The target is a cyanobacterial protein containing an RNA polymerase sigma-70 region 4 domain.

Target sequence: MLPDEVVAVECLKGDLRALLEQLPELQGQVMRMRYGIEDGEPMSLTAIGRHLGISRDRVRNLERDGLANLRRRREAVQAYVAS

Starting nanobody, numbered sequentially along its chain: EVQLVESGGGLVQPGGSLRLSCAASGRTISSYVSAWYRQAPGKGRELVAGIGWLGSTEYADSVKGRFTISRDNAKNTLYLQMNSLRPEDTAVYYCAATDLEGSLSLLLGRSAILYWGQGTLVTVSS

The two are predicted to dock like this:
């Protein structure tokens, strides 16, 4: 990875992990695999579907819903911290 | 989009301290993953410290224990407290920010838009 492309990846992953724990279980699983939050590399939608035994379209929908939830939860936490 | 302006750089003796500021405008800095980078003459730009939306922090090994990144949401400002400064800390220091979408793209190994300040020079010399 190029030096000027290395953004604070570890603090980003840490914050995402905390937020993802609040999502519905399957959405959280998809998001963690998609973005490599735990210990792995980011996975493609197809690979996630293969791992979970669900269609790629279902994975895409779960990611979409997970992203929407993540945005909402980030905003709620942000408002609390800013006070 | 967010605009970033750094300040607080200057000349300091080895062992000294400086606090750099990065004033944000246009958007609230707390909506971004933010970081300080530095670039010494003739060198590449390197990450110094980062702070996430929830306050998680990350530091380059070369600055751990000496530098502290923080954020004041009321002032919409990112800070870098630099203690025990060394000559090798001499560089132009830049603040940078990326939003949630940009951060997720970077995790996927994709390009993202980062917002950069213009930089502030820190010189550490006897």
């Amino acid at each position: 990875m190029l030096p000027d492309e290395v953004v604070a990846v570890e603090c980003l992953k840490g914050d995402l992990r905390a937020l993802l724990e609040q999502l519905p279980e399957l959405q959280g699983q998809v998001m963690r695999m998609r973005y490599g939050i735990e210990d792995g590399e980011p996975m493609s939608l197809t690979a996630i579907g293969r791992h979970l035994g669900i269609s790629r379209d279902r994975v895409r929908n779960l990611e979409r819903d997970g992203l929407a939830n993540l945005r909402r939860r980030r905003e709620a936490v942000q408002a609390y911290v800013a006070s | 989009e967010v605009q970033l302006v750094e300040s607080g750089g200057g000349l300091v003796q080895p062992g000294g301290s400086l606090r750099l500021s990065c004033a944000a405008s246009g958007r609230t800095i707390s909506s971004y993953v933010s970081a300080w980078y530095r670039q010494a003459p003739g060198k590449g730009r390197e990450l110094v410290a980062g702070i996430g939306w929830l306050g998680s922090t990350e530091y380059a090994d070369s600055v751990k224990g000496r530098f502290t990144i923080s954020r004041d949401n009321a002032k919409n400002t990112l800070y870098l407290q630099m203690n025990s400064l060394r000559p090798e800390d001499t560089a132009v220091y830049y603040c940078a920010a990326t939003d949630l979408e940009g951060s997720l793209s970077l995790l996927l190994g994709r390009s993202a838009i980062l917002y950069w300040g213009q930089g502030t020079l820190v010189t550490v010399s006897s």

Every structure and effect described here comes from a computed prediction of the interface, not from measurement.

What happens when the binder takes W53I and L54T in CDR2? The prediction is about level, so the starting design remains the template, the best design so far. W53 lies against target L12, D15, L16, L19 and R74, of which isoleucine keeps only D15 and R74. T54 gives up leucine's contacts with target L19 and V77 but adds a hydrogen bond to D15, which may offset some lost packing.

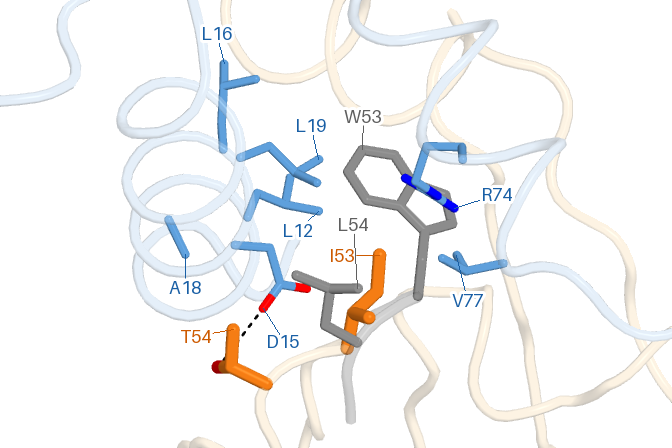
W53I and L54T near target D15, L16, L19 and R74, with old side chains gray, new ones orange and target residues blue. These views use one predicted model apiece and draw its polar contacts as dashes; some don't hold up in repeat predictions, and the text doesn't count them.

How does the binder fare with L54G, E58N and L108A? It comes out behind in the prediction. In the template, L54 meets target D15, L19 and V77, E58 hydrogen-bonds to the target backbone at E10 and C11, and L108 rests against target R34, Y35 and P42. The variant cannot be placed reliably, but trimming two leucines plausibly costs nonpolar contact.

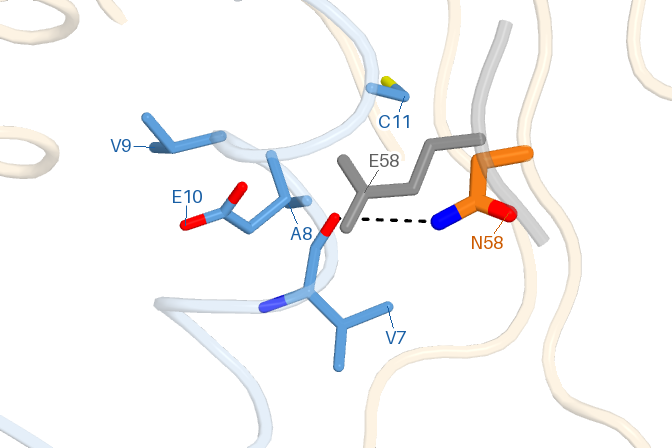
E58N beside target A8, E10 and C11.

What about S30T, E101Y and L114Y? The predicted effect is negative, and the binding arrangement is uncertain. Binder S30 normally hydrogen-bonds to target Q78, while L114 has no stable partner. Tyrosine cannot reproduce the salt bridge from binder E101 to target R71, a plausible cost, although this round does not isolate it.

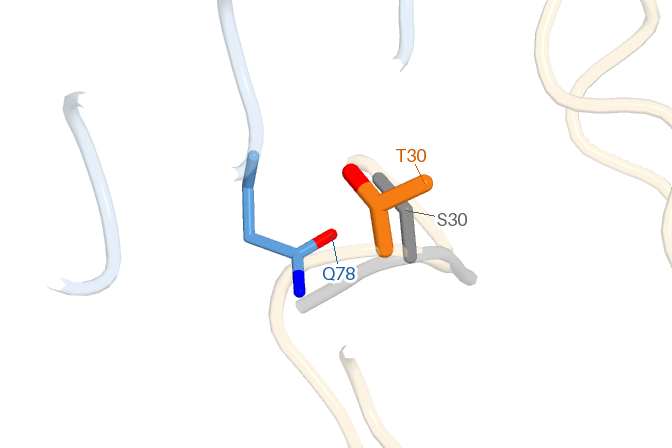
S30T beside target Q78.

What do L100E and L107K do in CDR3? The binder is predicted to bind far worse, with no dependable placement. L100 had covered target L70 and R71, and L107 had nestled against target L12, K13 and Y35. Burying charges in these largely nonpolar contacts is probably costly, and target K13 could also repel the new lysine.

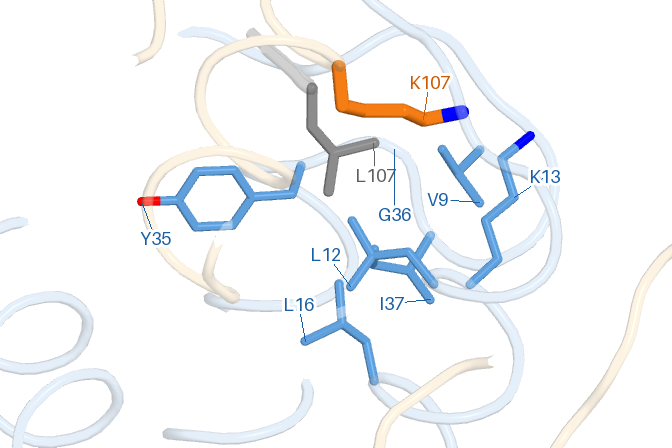
L107K among target L12, K13, L16 and Y35.

Where do G52H and E58L leave the design? It is less likely to bind, by the model, which settles on no clear arrangement. Binder G52 grazes target C11 and D15, where a histidine ring may lack room. Leucine at binder position 58 also cannot make glutamate's hydrogen bonds to the target backbone.

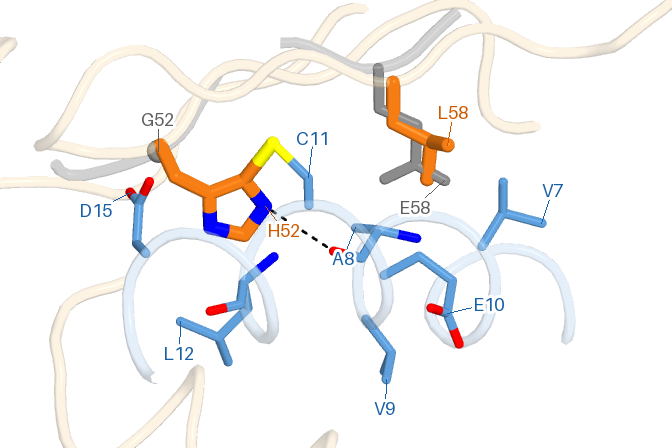
E58L and G52H near target A8, E10, C11 and D15.

What follows from L106N, L108Q and R110E? The predicted effect is strongly negative. Reversing binder R110's charge might ease repulsion from nearby target R34, but the other mutations make two contact residues polar: L106, against target V7, and L108, against target R34, Y35 and P42. Lost hydrophobic packing may dominate, though there is no trustworthy structure to check.

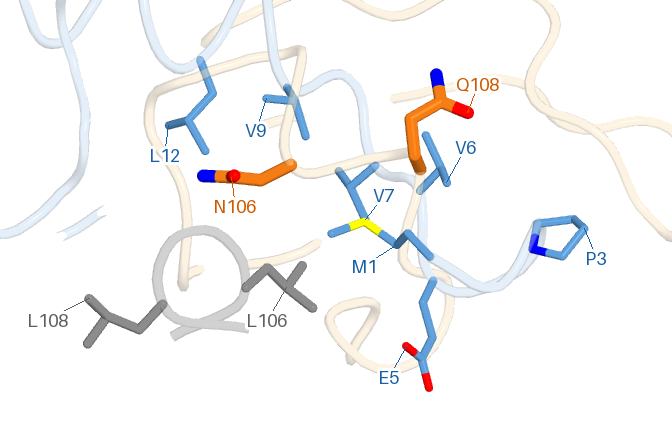
L106N and L108Q laid onto the template's pose, with target E5, V7 and L12.

How do L54T and E58N work together? The pair comes out behind in the prediction. T54 hydrogen-bonds to target D15 but loses the backbone bond to it and the reach to L19 and V77. N58 touches target V7 and C11 without glutamate's hydrogen bonds, and binder W53 slips off target L12. Since L54T also appeared in a level round, its effect may depend on its partners.

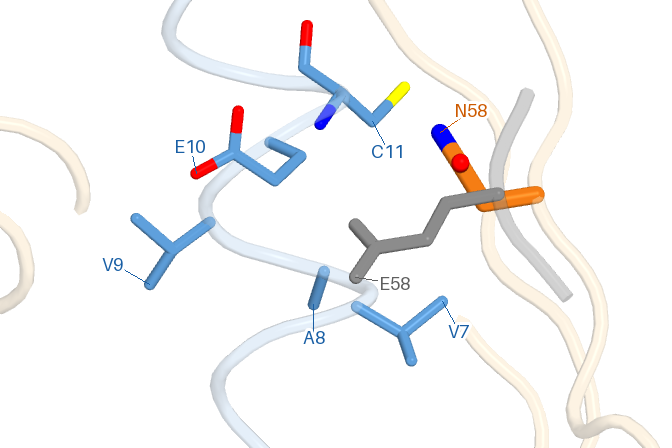
E58N alongside target V7, E10 and C11.

What comes of S56I and S103G? The binder is predicted to bind better, and both mutations enter the template. In CDR2, I56 gives up serine's hydrogen bond to target D15 but lies across C11 and G14. Glycine leaves an open patch on a helix, which a branched nonpolar side chain may cover well. In CDR3, G103 retains only a trace of serine's contact with target L12. Either mutation could account for the gain.

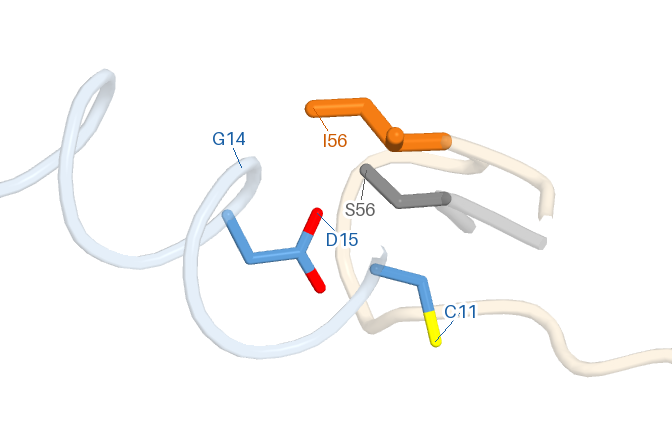
S56I beside target C11, G14 and D15.

What is the effect of L107V and L108D? The design falls far behind in the prediction and has no reliable placement. In the template, these two leucines together cover target V9, L12, K13, R34, Y35 and P42. Valine has less reach, and aspartate, although it could attract target R34, seems poorly suited to the rings of Y35 and P42.

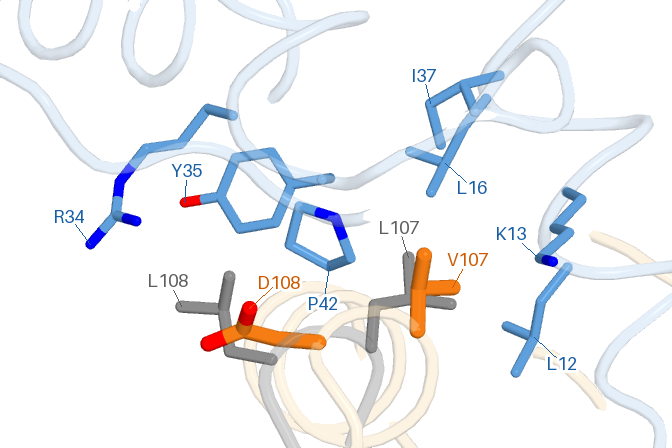
L107V and L108D near target L12, R34, Y35 and P42.

How does the template respond to S31P, L54F and L106I? Binding becomes much less likely, by the model. Proline removes binder S31's hydrogen bond to target Q78, F54 trades target V77 for A18, and I106 shifts from target E5 to V7 and L12. Some contacts appear elsewhere, but binder W53 loses its packing against target L12 and D15, suggesting that CDR2 sits less snugly.

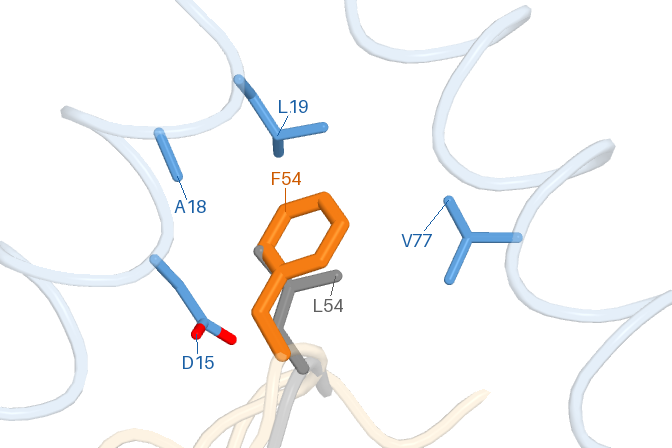
L54F among target D15, A18, L19 and V77.

What if the mutations are S31W and L114I? The predicted effect is roughly neutral, and neither is kept. In CDR1, W31 replaces serine's hydrogen bond to target Q78 with backbone hydrogen bonds to R74 and Q78, and spreads over R74, E75 and Q78. Meanwhile, I114 largely loses leucine's contact with target E5, so gains and losses may cancel.

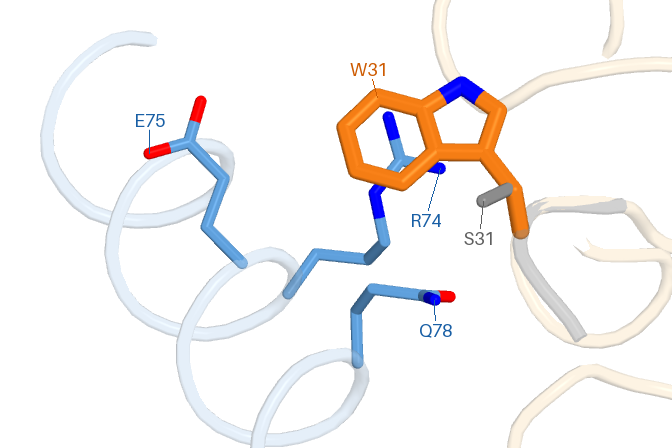
S31W beside target R74, E75 and Q78.

How do T98I, G102A and G103A play out in CDR3? The design is predicted to bind about as well as the template, which stays. I98 gains only a faint contact with target A8, and position 102 still has no stable partner. A103 settles against target L12, but binder W53 loses target L19 and binder L104 loses target L16, perhaps an even trade.

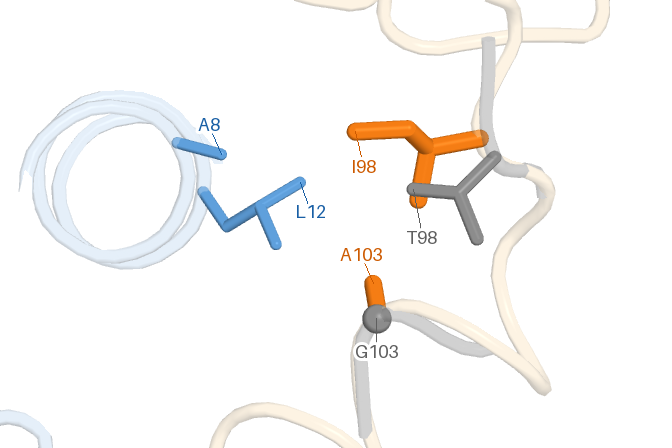
G103A and T98I near target A8 and L12.

What do L54Y, I56S and E101D bring? The predicted effect is negative. Y54 keeps its backbone hydrogen bond to target D15 and its contact with L19, but no longer lies against D15 or V77. S56 exchanges isoleucine's cover of target C11 and G14 for hydrogen bonds. Because D101 preserves the salt bridge to target R71, lost CDR2 packing is the likelier explanation.

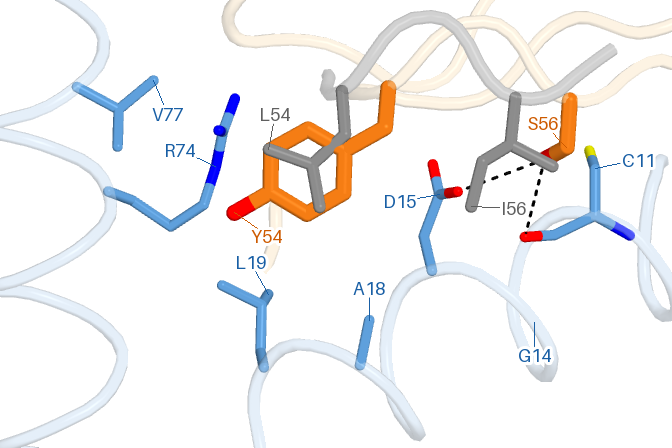
L54Y and I56S near target C11, G14, D15 and L19.

Where does a round of T28S, W53Y and L54H lead? The binder is predicted to bind much worse, and its position is unresolved. Binder T28 only skims target Q78, whereas W53 and L54 fill the helical surface around target D15, L16, L19, R74 and V77. A smaller ring at 53 and a more polar one at 54 may fit that surface poorly.

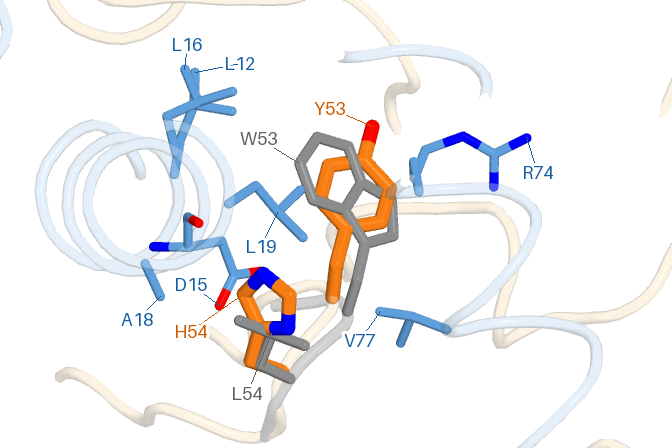
W53Y and L54H laid onto the template's pose, with target D15, L16, L19 and R74.

What happens with L104D and L114R? The variant comes out far behind in the prediction, without a credible docked structure. Binder L104 sits against target L16 and Y35, where aspartate would probably pay heavily for shedding its water. Binder L114 touches target E5, and any attraction arginine might add there does not rescue the pair.

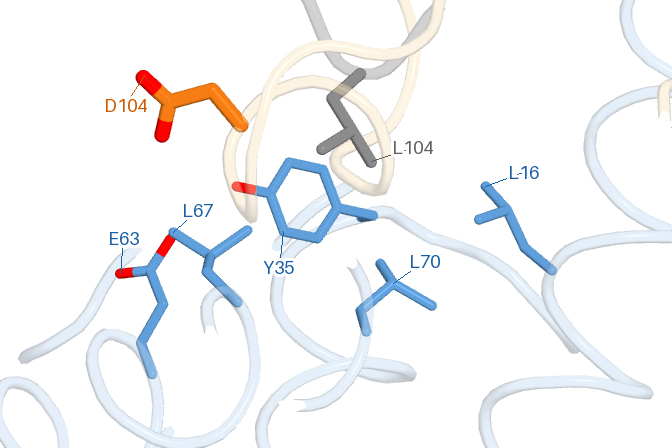
L104D laid onto the template's pose, with target L16, Y35, L67 and L70.

How does the design fare with T28A, S31W and E58S? It comes out ahead in the prediction and becomes the template. W31 again covers target R74, E75 and Q78, while A28, like threonine, hardly reaches Q78. S58 contacts target V7 and hydrogen-bonds to its backbone, replacing glutamate's bonds to E10 and C11. Binder S30 also gains a backbone bond to target R74, and binder L104 reaches target L70. S31W was earlier part of a neutral pair, so it cannot take the credit alone.

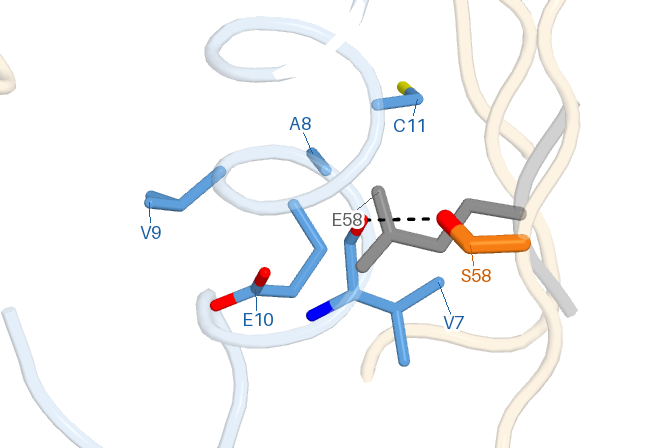
E58S beside target V7, A8, E10 and C11.

What about V33E and T57V? The predicted effect is positive, and both join the template. Binder V33 only brushes the target, whereas the longer E33 hydrogen-bonds to the backbone of target L12 and presses against L12 and D15. That may outweigh the like charge of target D15 and the loss of binder W31's backbone bond to target Q78. Binder position 57 stays at the fringe of target C11, so contacts reveal little about its share.

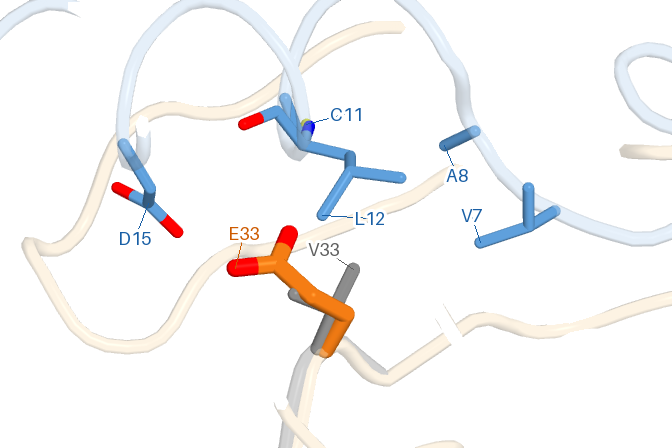
V33E near target C11, L12 and D15.

What do S30Y and I51L do to this template? They make binding far less likely, by the model. S30 hydrogen-bonds to target Q78 and, through its backbone, to R74. Tyrosine instead lies against target Q78 and A82, with only a backbone bond to Q78. Position 51 scarcely meets target C11 with either side chain. Altered hydrogen bonding or loop shape may matter, but the contacts do not explain so large a drop.

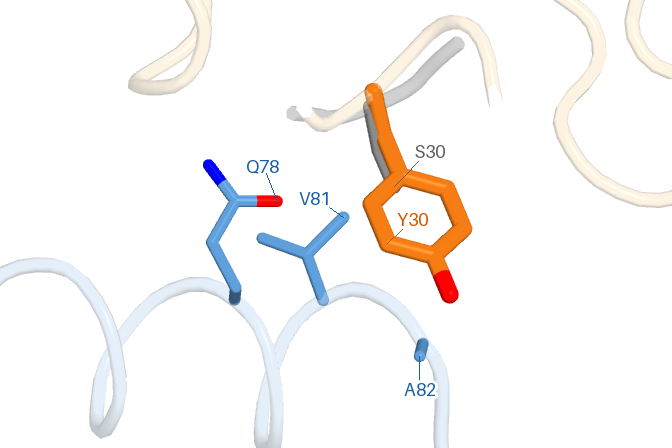
S30Y beside target Q78, V81 and A82.

What results from W53L and S58A? The predicted effect is strongly negative. L53 keeps the backbone bond to target D15 and touches R74 and Q78, but loses tryptophan's packing against D15 and L16. Position 58 now makes only glancing contact as either serine or alanine. Binder S30 and E33 also lose their hydrogen bonds to target R74 and L12, respectively, suggesting that the disturbance spreads to CDR1.

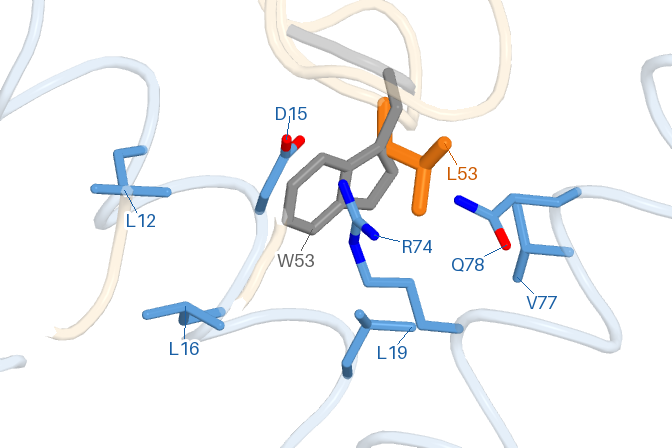
W53L among target D15, L16, R74 and Q78.

The best design overall carries T28A, S31W, V33E, S56I, T57V, E58S and S103G. It is predicted to bind far better than the start, with a confidently modelled interface.

Its sequence: EVQLVESGGGLVQPGGSLRLSCAASGRAISWYESAWYRQAPGKGRELVAGIGWLGIVSYADSVKGRFTISRDNAKNTLYLQMNSLRPEDTAVYYCAATDLEGGLSLLLGRSAILYWGQGTLVTVSS

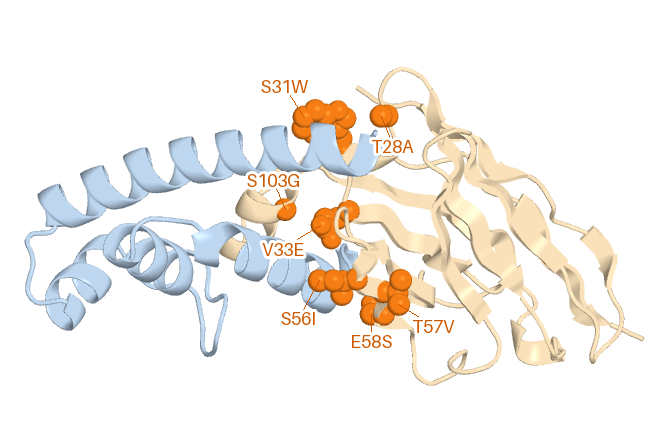
The whole final complex, with the target pale blue, the binder pale orange and side chains that differ from the start as orange spheres.

Against this target, the predictions favor a binder that covers the helices with well-fitted nonpolar side chains. In CDR3, that means leucines at 100, 104, 107 and 108, facing the surface around target L12, L16, Y35, P42 and L70, plus an acidic residue at 101 for target R71. In CDR2, they favor W53 and L54 around target D15 and I56 over target C11 and G14, although isoleucine at 53 paired with threonine at 54 is tolerated in the starting design.

In CDR1, the favored arrangement has a small hydrogen-bonding S30 and a broad W31 at target R74 and Q78, with E33 reaching the backbone of target L12. Serine at binder position 58 accompanies them, though every gain comes from combined mutations and no single one is isolated. The predictions argue against combinations that put charged, polar or shorter residues in place of those CDR3 leucines, rings at binder positions 30, 52 or 54, or proline at 31.